The starting design is an antibody Fv modelled against a RelE/ParE family toxin from a type II toxin-antitoxin system of a Candidatus Bathyarchaeota archaeon.

Target: MGKAKYSLAVTKRFKKSFEKLPKDVQERVYEKLILLLENPHLGIRLRGELSGLYRLRVGDYRVIYAIDKEKRLIVLLDVGHRRRIY

Starting design: VH: QVQLVQSGAEVKKPGASVKVSCKASGYTFTDYLISWVRQAPGQGIEWMGWISEKLGYANYAQKVQGRVTMTTDRSTSTAYMDLRSLRSDDTAVYYCARQSLGGGFKKKKEENEYVWGQGTTVTVSS VL: DVVMTQSPLSLPVTLGQPASISCRSSQSLLHPLVGQLLNWFQQRPGQSPRRLIYKASNRDSGVPDRFSGSGSGTDFTLKISRVEAEDVGFYYCMQTLQLPHTFGGGTKVEIK

Modelled complex:
């Protein structure tokens, strides 16, 4: 079985947080998500209460996401400045 | 004022390599990616790949994967497409393009435009 | 890869008449953050391509309003309300949702 391509899904929380970002940050997040789709494990795996989730670095910002291998989805959960997000 | 100027036409034999240059001016080179496409005589446009110095990433079409390398030189604002192991069906006009990824995030509308080079004809004949 | 299918392949038109070009994708082109990532390009004879439409329905700067794009998901249309002599050439749709980016096969618009 070859590598399955992933799709993006977003939560309402992610969308609200994304819309508050400066336009240049929105662009950088968008561009990095292209790389994330090519490699879902591009972020680091989180531990503790957020175990099973991943964090993707985008400059001073972080994207929190989950991987659903069965549905081939990357679920975007939240985005924010590193000092305000896990 | 944004301009992409490509290197001149090339005639090559099968098995050789070609390196096409694309010199950019009129914008901040590292803020955009450079896409490469080609168009064989009488045919449609085929995407070959893109390179983003900003993302540190290049992506190539599967048809040319393993034979193509795309690079940039920020000191000269120049992108390069190196295609190896040439075949007769690589005969085409090769275009570079300045591209944003289509999200519309640039403040000025003209900064979201595609800008194309003039094309470079590569002929591969035995 | 996302397959882009255009129809018709050849479109002879009479000056001043409308023209319509269809593009169908093998999967939805909807990006959850930015919308329909479908573009239309024009290539006049002997020239480099020029983008006309982005995100399915938005005209680029300097594109005449006789060009319009519509559609969503997998079905998209480019319309020219009244064809002018300068509109002769090839038209291509292109998706940017997923790598590799892919073009339709093209539609040749010519005056009959």
């Amino acid at each position: 079985m070859g590598k399955a391509k992933y799709s993006l899904a977003v939560t309402k929380r992610f969308k609200k947080s994304f819309e508050k970002l400066p336009k240049d940050v929105q662009e950088r997040v968008y561009e990095k998500l292209i790389l994330l789709l090519e490699n879902p494990h591009l972020g680091i795996r989180l531990r503790g209460e957020l175990s099973g989730l991943y964090r993707l670095r985008v400059g001073d910002y972080r994207v929190i996401y989950a991987i659903d291998k069965e549905k081939r989805l990357i679920v975007l959960l939240d985005v924010g400045h590193r000092r305000r997000i896990y | 004022q944004v301009q992409l100027v490509q290197s001149g036409a090339e005639v090559k034999k099968p098995g050789a390599s070609v390196k096409v240059s694309c010199k950019a001016s009129g914008y901040t080179f590292t803020d955009y990616l450079i896409s490469w496409v080609r168009q064989a005589p009488g045919q449609g446009i085929e995407w070959m790949g893109w390179i983003s110095e900003k993302l540190g990433y290049a992506n190539y079409a599967q048809k040319v994967q393993g034979r193509v390398t795309m690079t940039t030189d920020r000191s000269t604002s120049t992108a390069y497409m190196d295609l190896r192991s040439l075949r007769s069906d690589d005969t085409a006009v090769y275009y570079c393009a300045r591209q944003s990824l289509g999200g519309g995030f640039k403040k000025k509308k003209e900064e979201n435009e595609y800008v194309w080079g003039q094309g470079t004809t590569v002929t591969v004949s035995s | 890869d996302v397959v882009m299918t255009q129809s018709p392949l050849s479109l002879p038109v009479t000056l001043g008449q409308p023209a319509s070009i269809s593009c169908r994708s093998s999967q939805s082109l909807l990006h959850p953050l930015v919308g329909q990532l479908l573009n239309w390009f024009q290539q006049r004879p002997g020239q480099s391509p020029r983008r006309l439409i982005y995100k399915a329905s938005n005209r680029d700067s300097g594109v005449p309003d006789r060009f319009s794009g519509s559609g969503s998901g997998t079905d998209f249309t480019l319309k020219i309300s009244r064809v002018e002599a300068e509109d002769v050439g090839f038209y291509y749709c292109m998706q940017t949702l997923q790598l590799p980016h892919t073009f339709g096969g093209g539609t040749k618009v010519e005056i009959k």

Heavy-chain CDR-H3 lies against a target helix, with Leu101 on the target's Tyr30, Glu31 and Ile34, and Phe105 on its Phe18, Gln26, Glu27 and Tyr30. Heavy-chain Lys54 and Lys106 form salt bridges with that helix's glutamates. Light-chain CDR-L1 covers the target's Leu8, Val10, Phe14, Phe18 and Tyr30, while CDR-L3 reaches its Lys5 and Glu38.

Every structure and binding outcome here is computed, with nothing measured at the bench. Each variant is compared with the parent, the best design up to that point. Numbering is sequential along each chain, and residues without a heavy-chain or light-chain label belong to the target.

## Heavy-chain 101 and 105

Do heavy-chain Leu101Arg and Phe105Leu improve predicted binding, or are they a liability? They are a severe liability. The variant cannot be placed reliably, so its contacts are unknown. Adding charge and removing a ring plausibly both spoil the fit around Tyr30, but their effects cannot be separated.

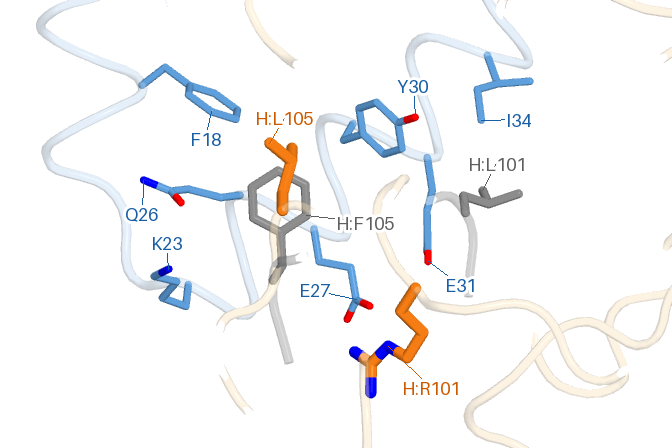
Heavy-chain Leu101Arg and Phe105Leu overlaid on the parent's pose near Phe18, Glu27, Tyr30 and Ile34, with old side chains gray, new ones orange and target residues blue. In every panel, a dashed line is a polar contact in that particular model; a bond that most other predictions lack is treated as absent in the text.

## Heavy-chain 33

How would heavy-chain Leu33Val change the interaction? It is predicted to strengthen it, and this variant becomes the parent. Neither side chain holds a steady target contact. Elsewhere, heavy-chain Leu55 gains Leu35 and heavy-chain Tyr57 gains Glu38, while heavy-chain Lys54 loses its bridge to Glu27. The smaller CDR-H1 residue may let neighbouring CDR-H2 settle differently.

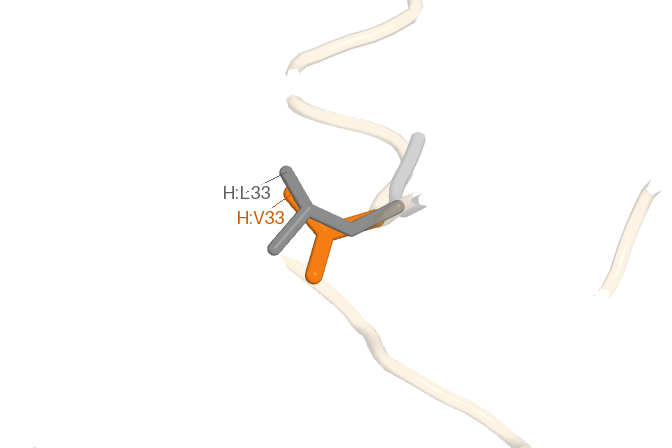
Heavy-chain Leu33Val, with no target residue near enough to draw.

## Heavy-chain 57 and 106

Where does the variant with heavy-chain Tyr57Lys and Lys106Arg land relative to the parent? Above it in predicted binding, so both swaps are kept. Heavy-chain Lys57 retains Leu35 but lets go of Glu38, and heavy-chain Arg106 only grazes Glu27, lysine's former salt-bridge partner. Heavy-chain Phe105 gains a backbone hydrogen bond to Glu27 as heavy-chain Leu101 loses one to Tyr30. Extra positive charge may suit this acidic helix, though neither swap can claim the gain alone.

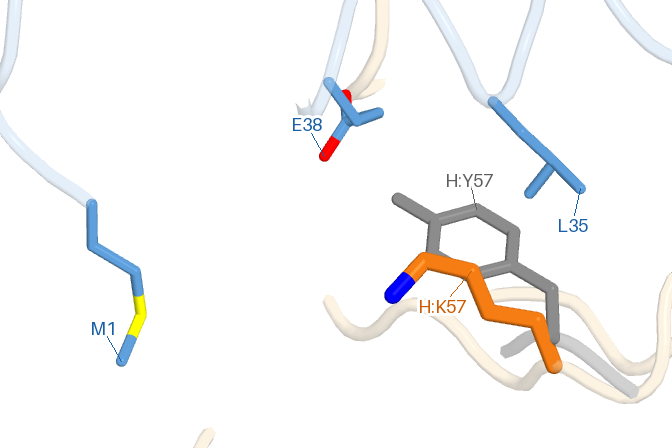
Heavy-chain Tyr57Lys beside Leu35 and Glu38.

## Heavy-chain 59

Would you expect heavy-chain Asn59Tyr to destabilise the complex? No, predicted stability stays about the same, and the parent stands. Asparagine skims Glu38, whereas the tyrosine rests against it. Covering more of a charged side chain apparently adds little.

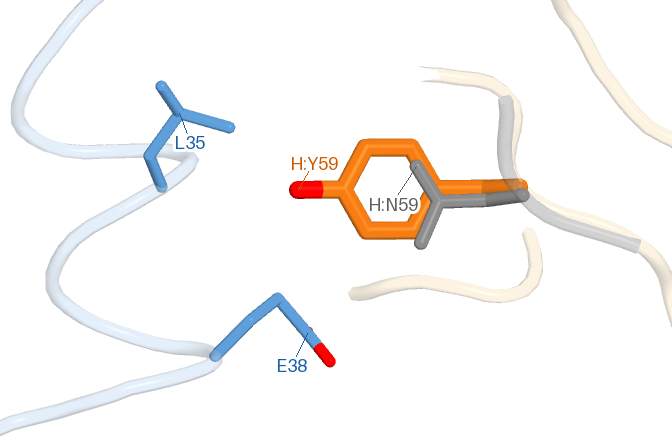
Heavy-chain Asn59Tyr near Leu35 and Glu38.

## Light-chain 33

Would the light-chain Leu33Ile variant bind better or worse than the parent? Far worse, by prediction, so it is dropped. Both side chains touch Val10, Phe14 and Phe18, so the contacts at this position do not explain the result. Isoleucine branches nearer the backbone and may fit this hydrophobic patch less well. Elsewhere, heavy-chain Trp50 leaves Ile34 and heavy-chain Leu55 leaves Glu31, and new salt bridges to the helix fail to compensate.

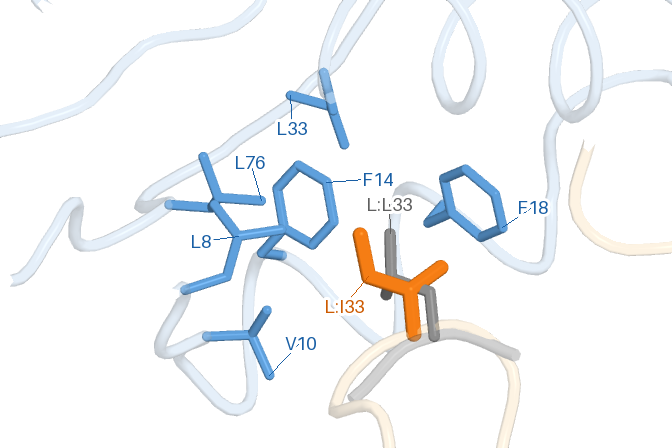
Light-chain Leu33Ile among Leu8, Val10, Phe14 and Phe18.

## Heavy-chain 100 and light-chain 101

Do heavy-chain Ser100Pro and light-chain His101Tyr help or hinder? They improve predicted binding, and both pass into the parent. The serine only brushes Glu27, and neither new residue has a steady target contact. However, heavy-chain Asn59 gains a hydrogen bond to Glu38, heavy-chain Arg106 bridges to Asp24, and light-chain Gln98 meets Lys5, while two other contacts lapse. Proline might stiffen CDR-H3 and tyrosine might support the loops, but their shares are unknown.

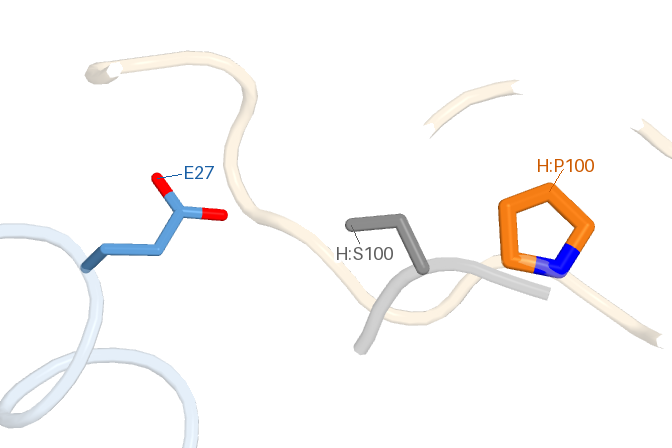
Heavy-chain Ser100Pro near Glu27.

## Heavy-chain 103 and 105

What would heavy-chain Gly103Ile and Phe105Gly do to the interaction? They are predicted to weaken it greatly and are discarded. The isoleucine gains a backbone hydrogen bond to Glu27 and lies against Tyr30, but the new glycine keeps only its backbone bond to Glu27. The pose shifts, and heavy-chain Lys54 loses its bridge to Glu31. Bulk two positions away seems a poor substitute for the ring.

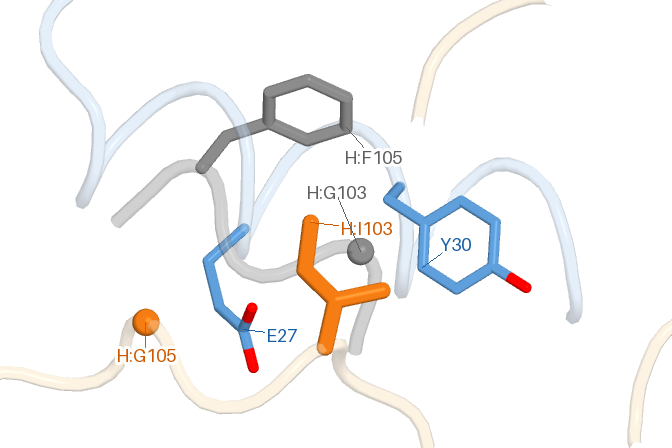
Heavy-chain Gly103Ile and Phe105Gly near Glu27 and Tyr30, with the parent overlaid on the variant's pose.

## Heavy-chain 106 and light-chain 32

Where do heavy-chain Arg106His and light-chain Pro32Ile leave the design? Below the parent in predicted binding, so neither is kept. The mostly uncharged histidine still touches Lys23, Asp24 and Glu27 but forms no salt bridge. The isoleucine keeps Val10 and loses Leu8, while light-chain His31 also loses Leu8 and light-chain Leu33 loses Val10. Proline may hold CDR-L1 against this strand, though either swap could be responsible.

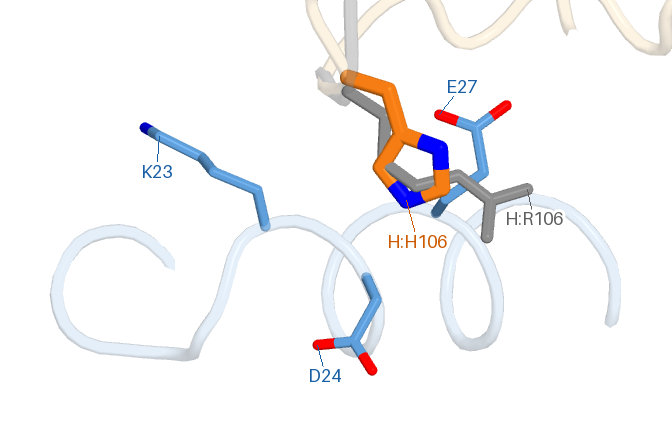
Heavy-chain Arg106His beside Lys23, Asp24 and Glu27.

## Heavy-chain 101 and 106

Should heavy-chain Leu101Ile and Arg106Lys destabilise the complex? No, computed stability is about level, and the parent remains. The isoleucine settles on Tyr30, which leucine now touches only lightly, and the lysine bridges to Glu27 instead of Asp24. Heavy-chain Lys54 and Lys57 gain salt bridges, while two CDR-H3 backbone bonds to Glu27 disappear. Both swaps preserve chemical character, and the gains and losses seem to cancel.

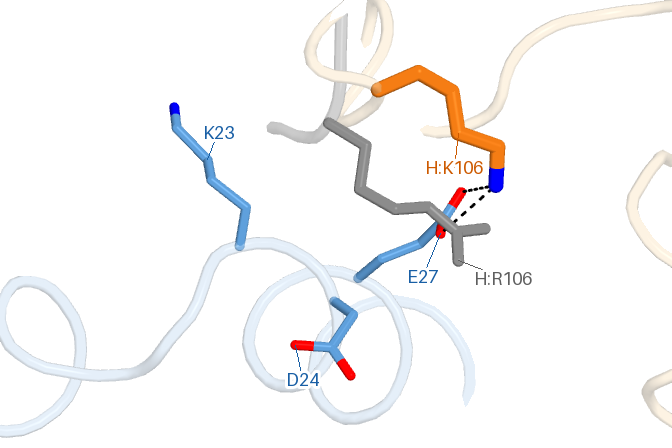
Heavy-chain Arg106Lys beside Lys23, Asp24 and Glu27.

## Heavy-chain 105

Would heavy-chain Phe105Leu alone bind better or worse than the parent? It is predicted to bind worse and is set aside. Leucine retains Phe18, Gln26 and Glu27, including the backbone bond, but loses Tyr30. Heavy-chain Arg106 moves from Lys23 and Asp24 to Glu31. Phenylalanine's broad ring probably spans the two target aromatics in a way leucine cannot.

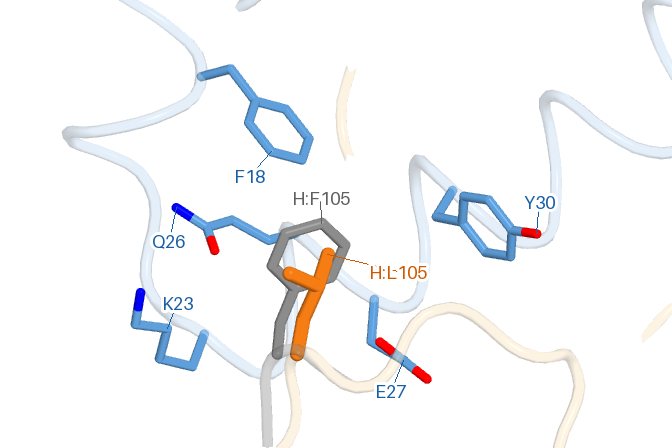
Heavy-chain Phe105Leu among Phe18, Gln26, Glu27 and Tyr30.

## Heavy-chain 105 and light-chain 34

Is heavy-chain Phe105Leu with light-chain Val34Ala an improvement or a liability? It is a large predicted liability, and the parent stays. The alanine still touches Tyr30, but the leucine now contacts only Glu27, and heavy-chain Lys54 loses its bridge to Glu31. The drop exceeds that for leucine alone, suggesting that shrinking two neighbours of Tyr30 compounds the damage.

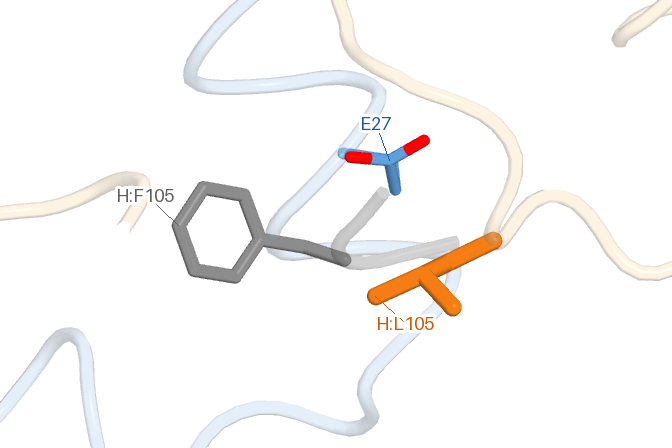
Heavy-chain Phe105Leu near Glu27, with the parent overlaid on the variant's pose.

## Heavy-chain 103 and 105 again

How would heavy-chain Gly103Arg and Phe105Tyr alter the interaction? They sharply weaken it in the prediction and are not kept. The arginine hydrogen-bonds to Gln26 and makes a backbone bond to Glu27. The tyrosine lies against Lys23 and Glu27, giving up Phe18, Gln26 and Tyr30. Its hydroxyl may be unwelcome in the hydrophobic site, or replacing the flexible glycine may displace the loop.

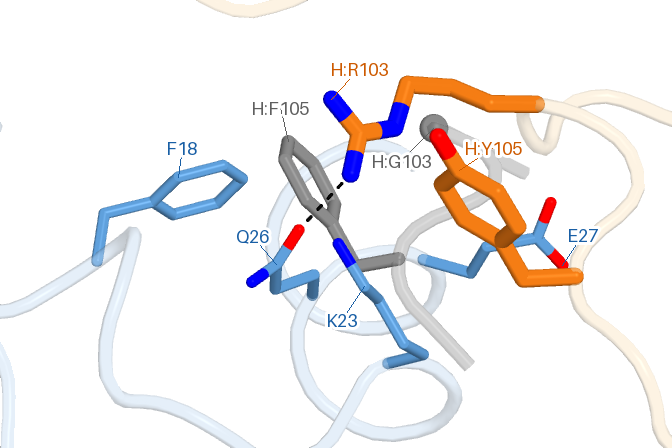
Heavy-chain Gly103Arg and Phe105Tyr near Phe18, Lys23, Gln26 and Glu27, with the parent overlaid on the variant's pose.

## Heavy-chain 101 and light-chain 99

Where does the variant with heavy-chain Leu101Tyr and light-chain Leu99Asp land? Far below the parent in predicted binding, so it is abandoned. No dependable pose emerges. Tyrosine may crowd Tyr30 and Ile34, and aspartate would put negative charge where leucine meets Glu38, but both explanations are conjecture.

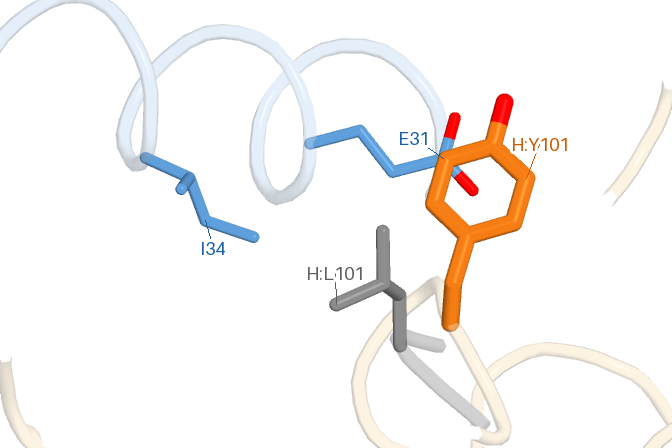
Heavy-chain Leu101Tyr overlaid on the parent's pose near Glu31 and Ile34.

## Light-chain 99

Would you expect light-chain Leu99Lys to destabilise the complex? Yes, the predicted loss is large, and leucine stays. Lysine forms a salt bridge with Glu38, but leucine's snug contact there and its backbone hydrogen bond to Lys5 are gone. Light-chain His31 also leaves Leu8. An exposed ion pair apparently cannot replace the way leucine seats this loop.

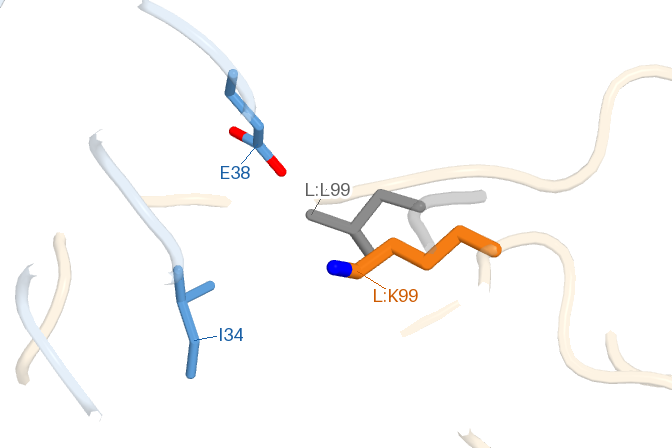
Light-chain Leu99Lys near Ile34 and Glu38.

## Light-chain 34

Would light-chain Val34Ala alone bind better or worse? Neither, as predicted binding is about the same, so valine is retained. Alanine still reaches Tyr30. Heavy-chain Arg106 loses its bridge to Asp24, perhaps offset by heavy-chain Glu111 no longer sitting near the like-charged Glu27. The smaller residue seems tolerable while heavy-chain Phe105 is present.

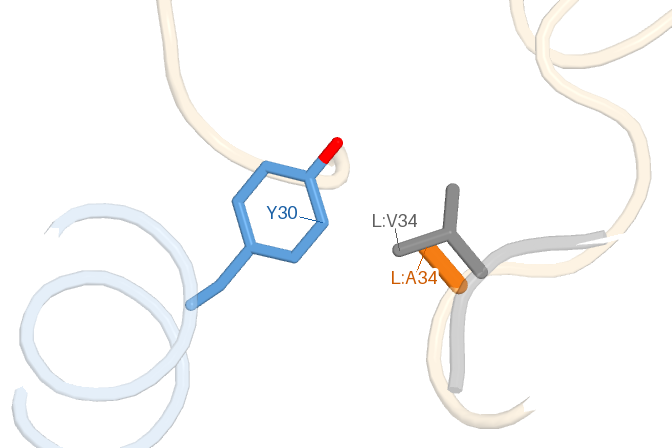
Light-chain Val34Ala beside Tyr30.

## Heavy-chain 105 and light-chain 98

Do heavy-chain Phe105Gly and light-chain Gln98Trp aid predicted binding or harm it? They harm it greatly and are discarded. The variant's placement is too uncertain to read contacts from. Glycine removes the ring between Phe18 and Tyr30, while tryptophan adds bulk beside Lys5. The result fits the other losses of this phenylalanine, though tryptophan may contribute.

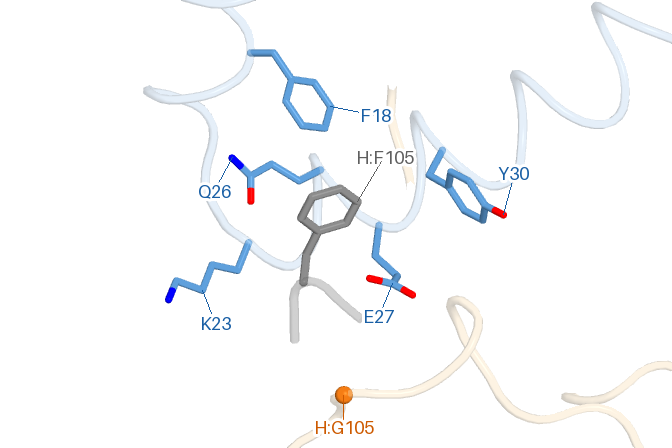
Heavy-chain Phe105Gly overlaid on the parent's pose near Phe18, Gln26, Glu27 and Tyr30.

## The resulting design

The best design carries heavy-chain Leu33Val, Tyr57Lys, Ser100Pro and Lys106Arg with light-chain His101Tyr. It is predicted to bind far better than the starting design, and its interface is modelled with confidence.

Final design: VH: QVQLVQSGAEVKKPGASVKVSCKASGYTFTDYVISWVRQAPGQGIEWMGWISEKLGKANYAQKVQGRVTMTTDRSTSTAYMDLRSLRSDDTAVYYCARQPLGGGFRKKKEENEYVWGQGTTVTVSS VL: DVVMTQSPLSLPVTLGQPASISCRSSQSLLHPLVGQLLNWFQQRPGQSPRRLIYKASNRDSGVPDRFSGSGSGTDFTLKISRVEAEDVGFYYCMQTLQLPYTFGGGTKVEIK

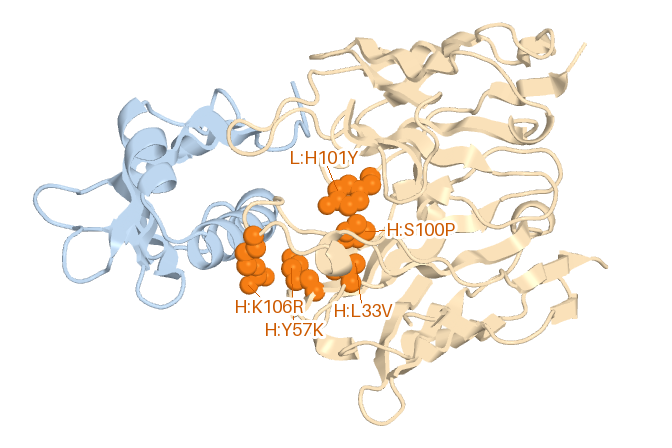
The final complex, with the target pale blue, the binder pale orange and side chains that differ from the start as orange spheres.

## What the target asks for

The predictions favor closely fitted hydrophobic side chains over Val10, Phe14, Phe18 and Tyr30. That means phenylalanine at heavy-chain 105 and leucine at light-chain 33, where even conservative swaps lower predicted binding. Light-chain 99 likewise favors leucine, resting on Glu38 with its backbone bonded to Lys5. On evidence from paired swaps only, heavy-chain 101 suits leucine or isoleucine, heavy-chain 103 glycine and light-chain 32 proline.

Along the acidic stretch of Asp24, Glu27, Glu31 and Glu38, the predictions favor positive or polar partners: heavy-chain Lys54, Lys57 and Asn59, and arginine or lysine at heavy-chain 106. Heavy-chain 59 also accepts tyrosine, and light-chain 34 accepts alanine if the phenylalanine stays. Supporting positions deserve attention too, since valine at heavy-chain 33 and the pairing of heavy-chain Pro100 with light-chain Tyr101 improve predicted binding without steady target contacts.

The changes to avoid are removing the phenylalanine, reshaping the CDR-L1 leucine, and trading a well-seated hydrophobic side chain for a charge, even when that creates a salt bridge.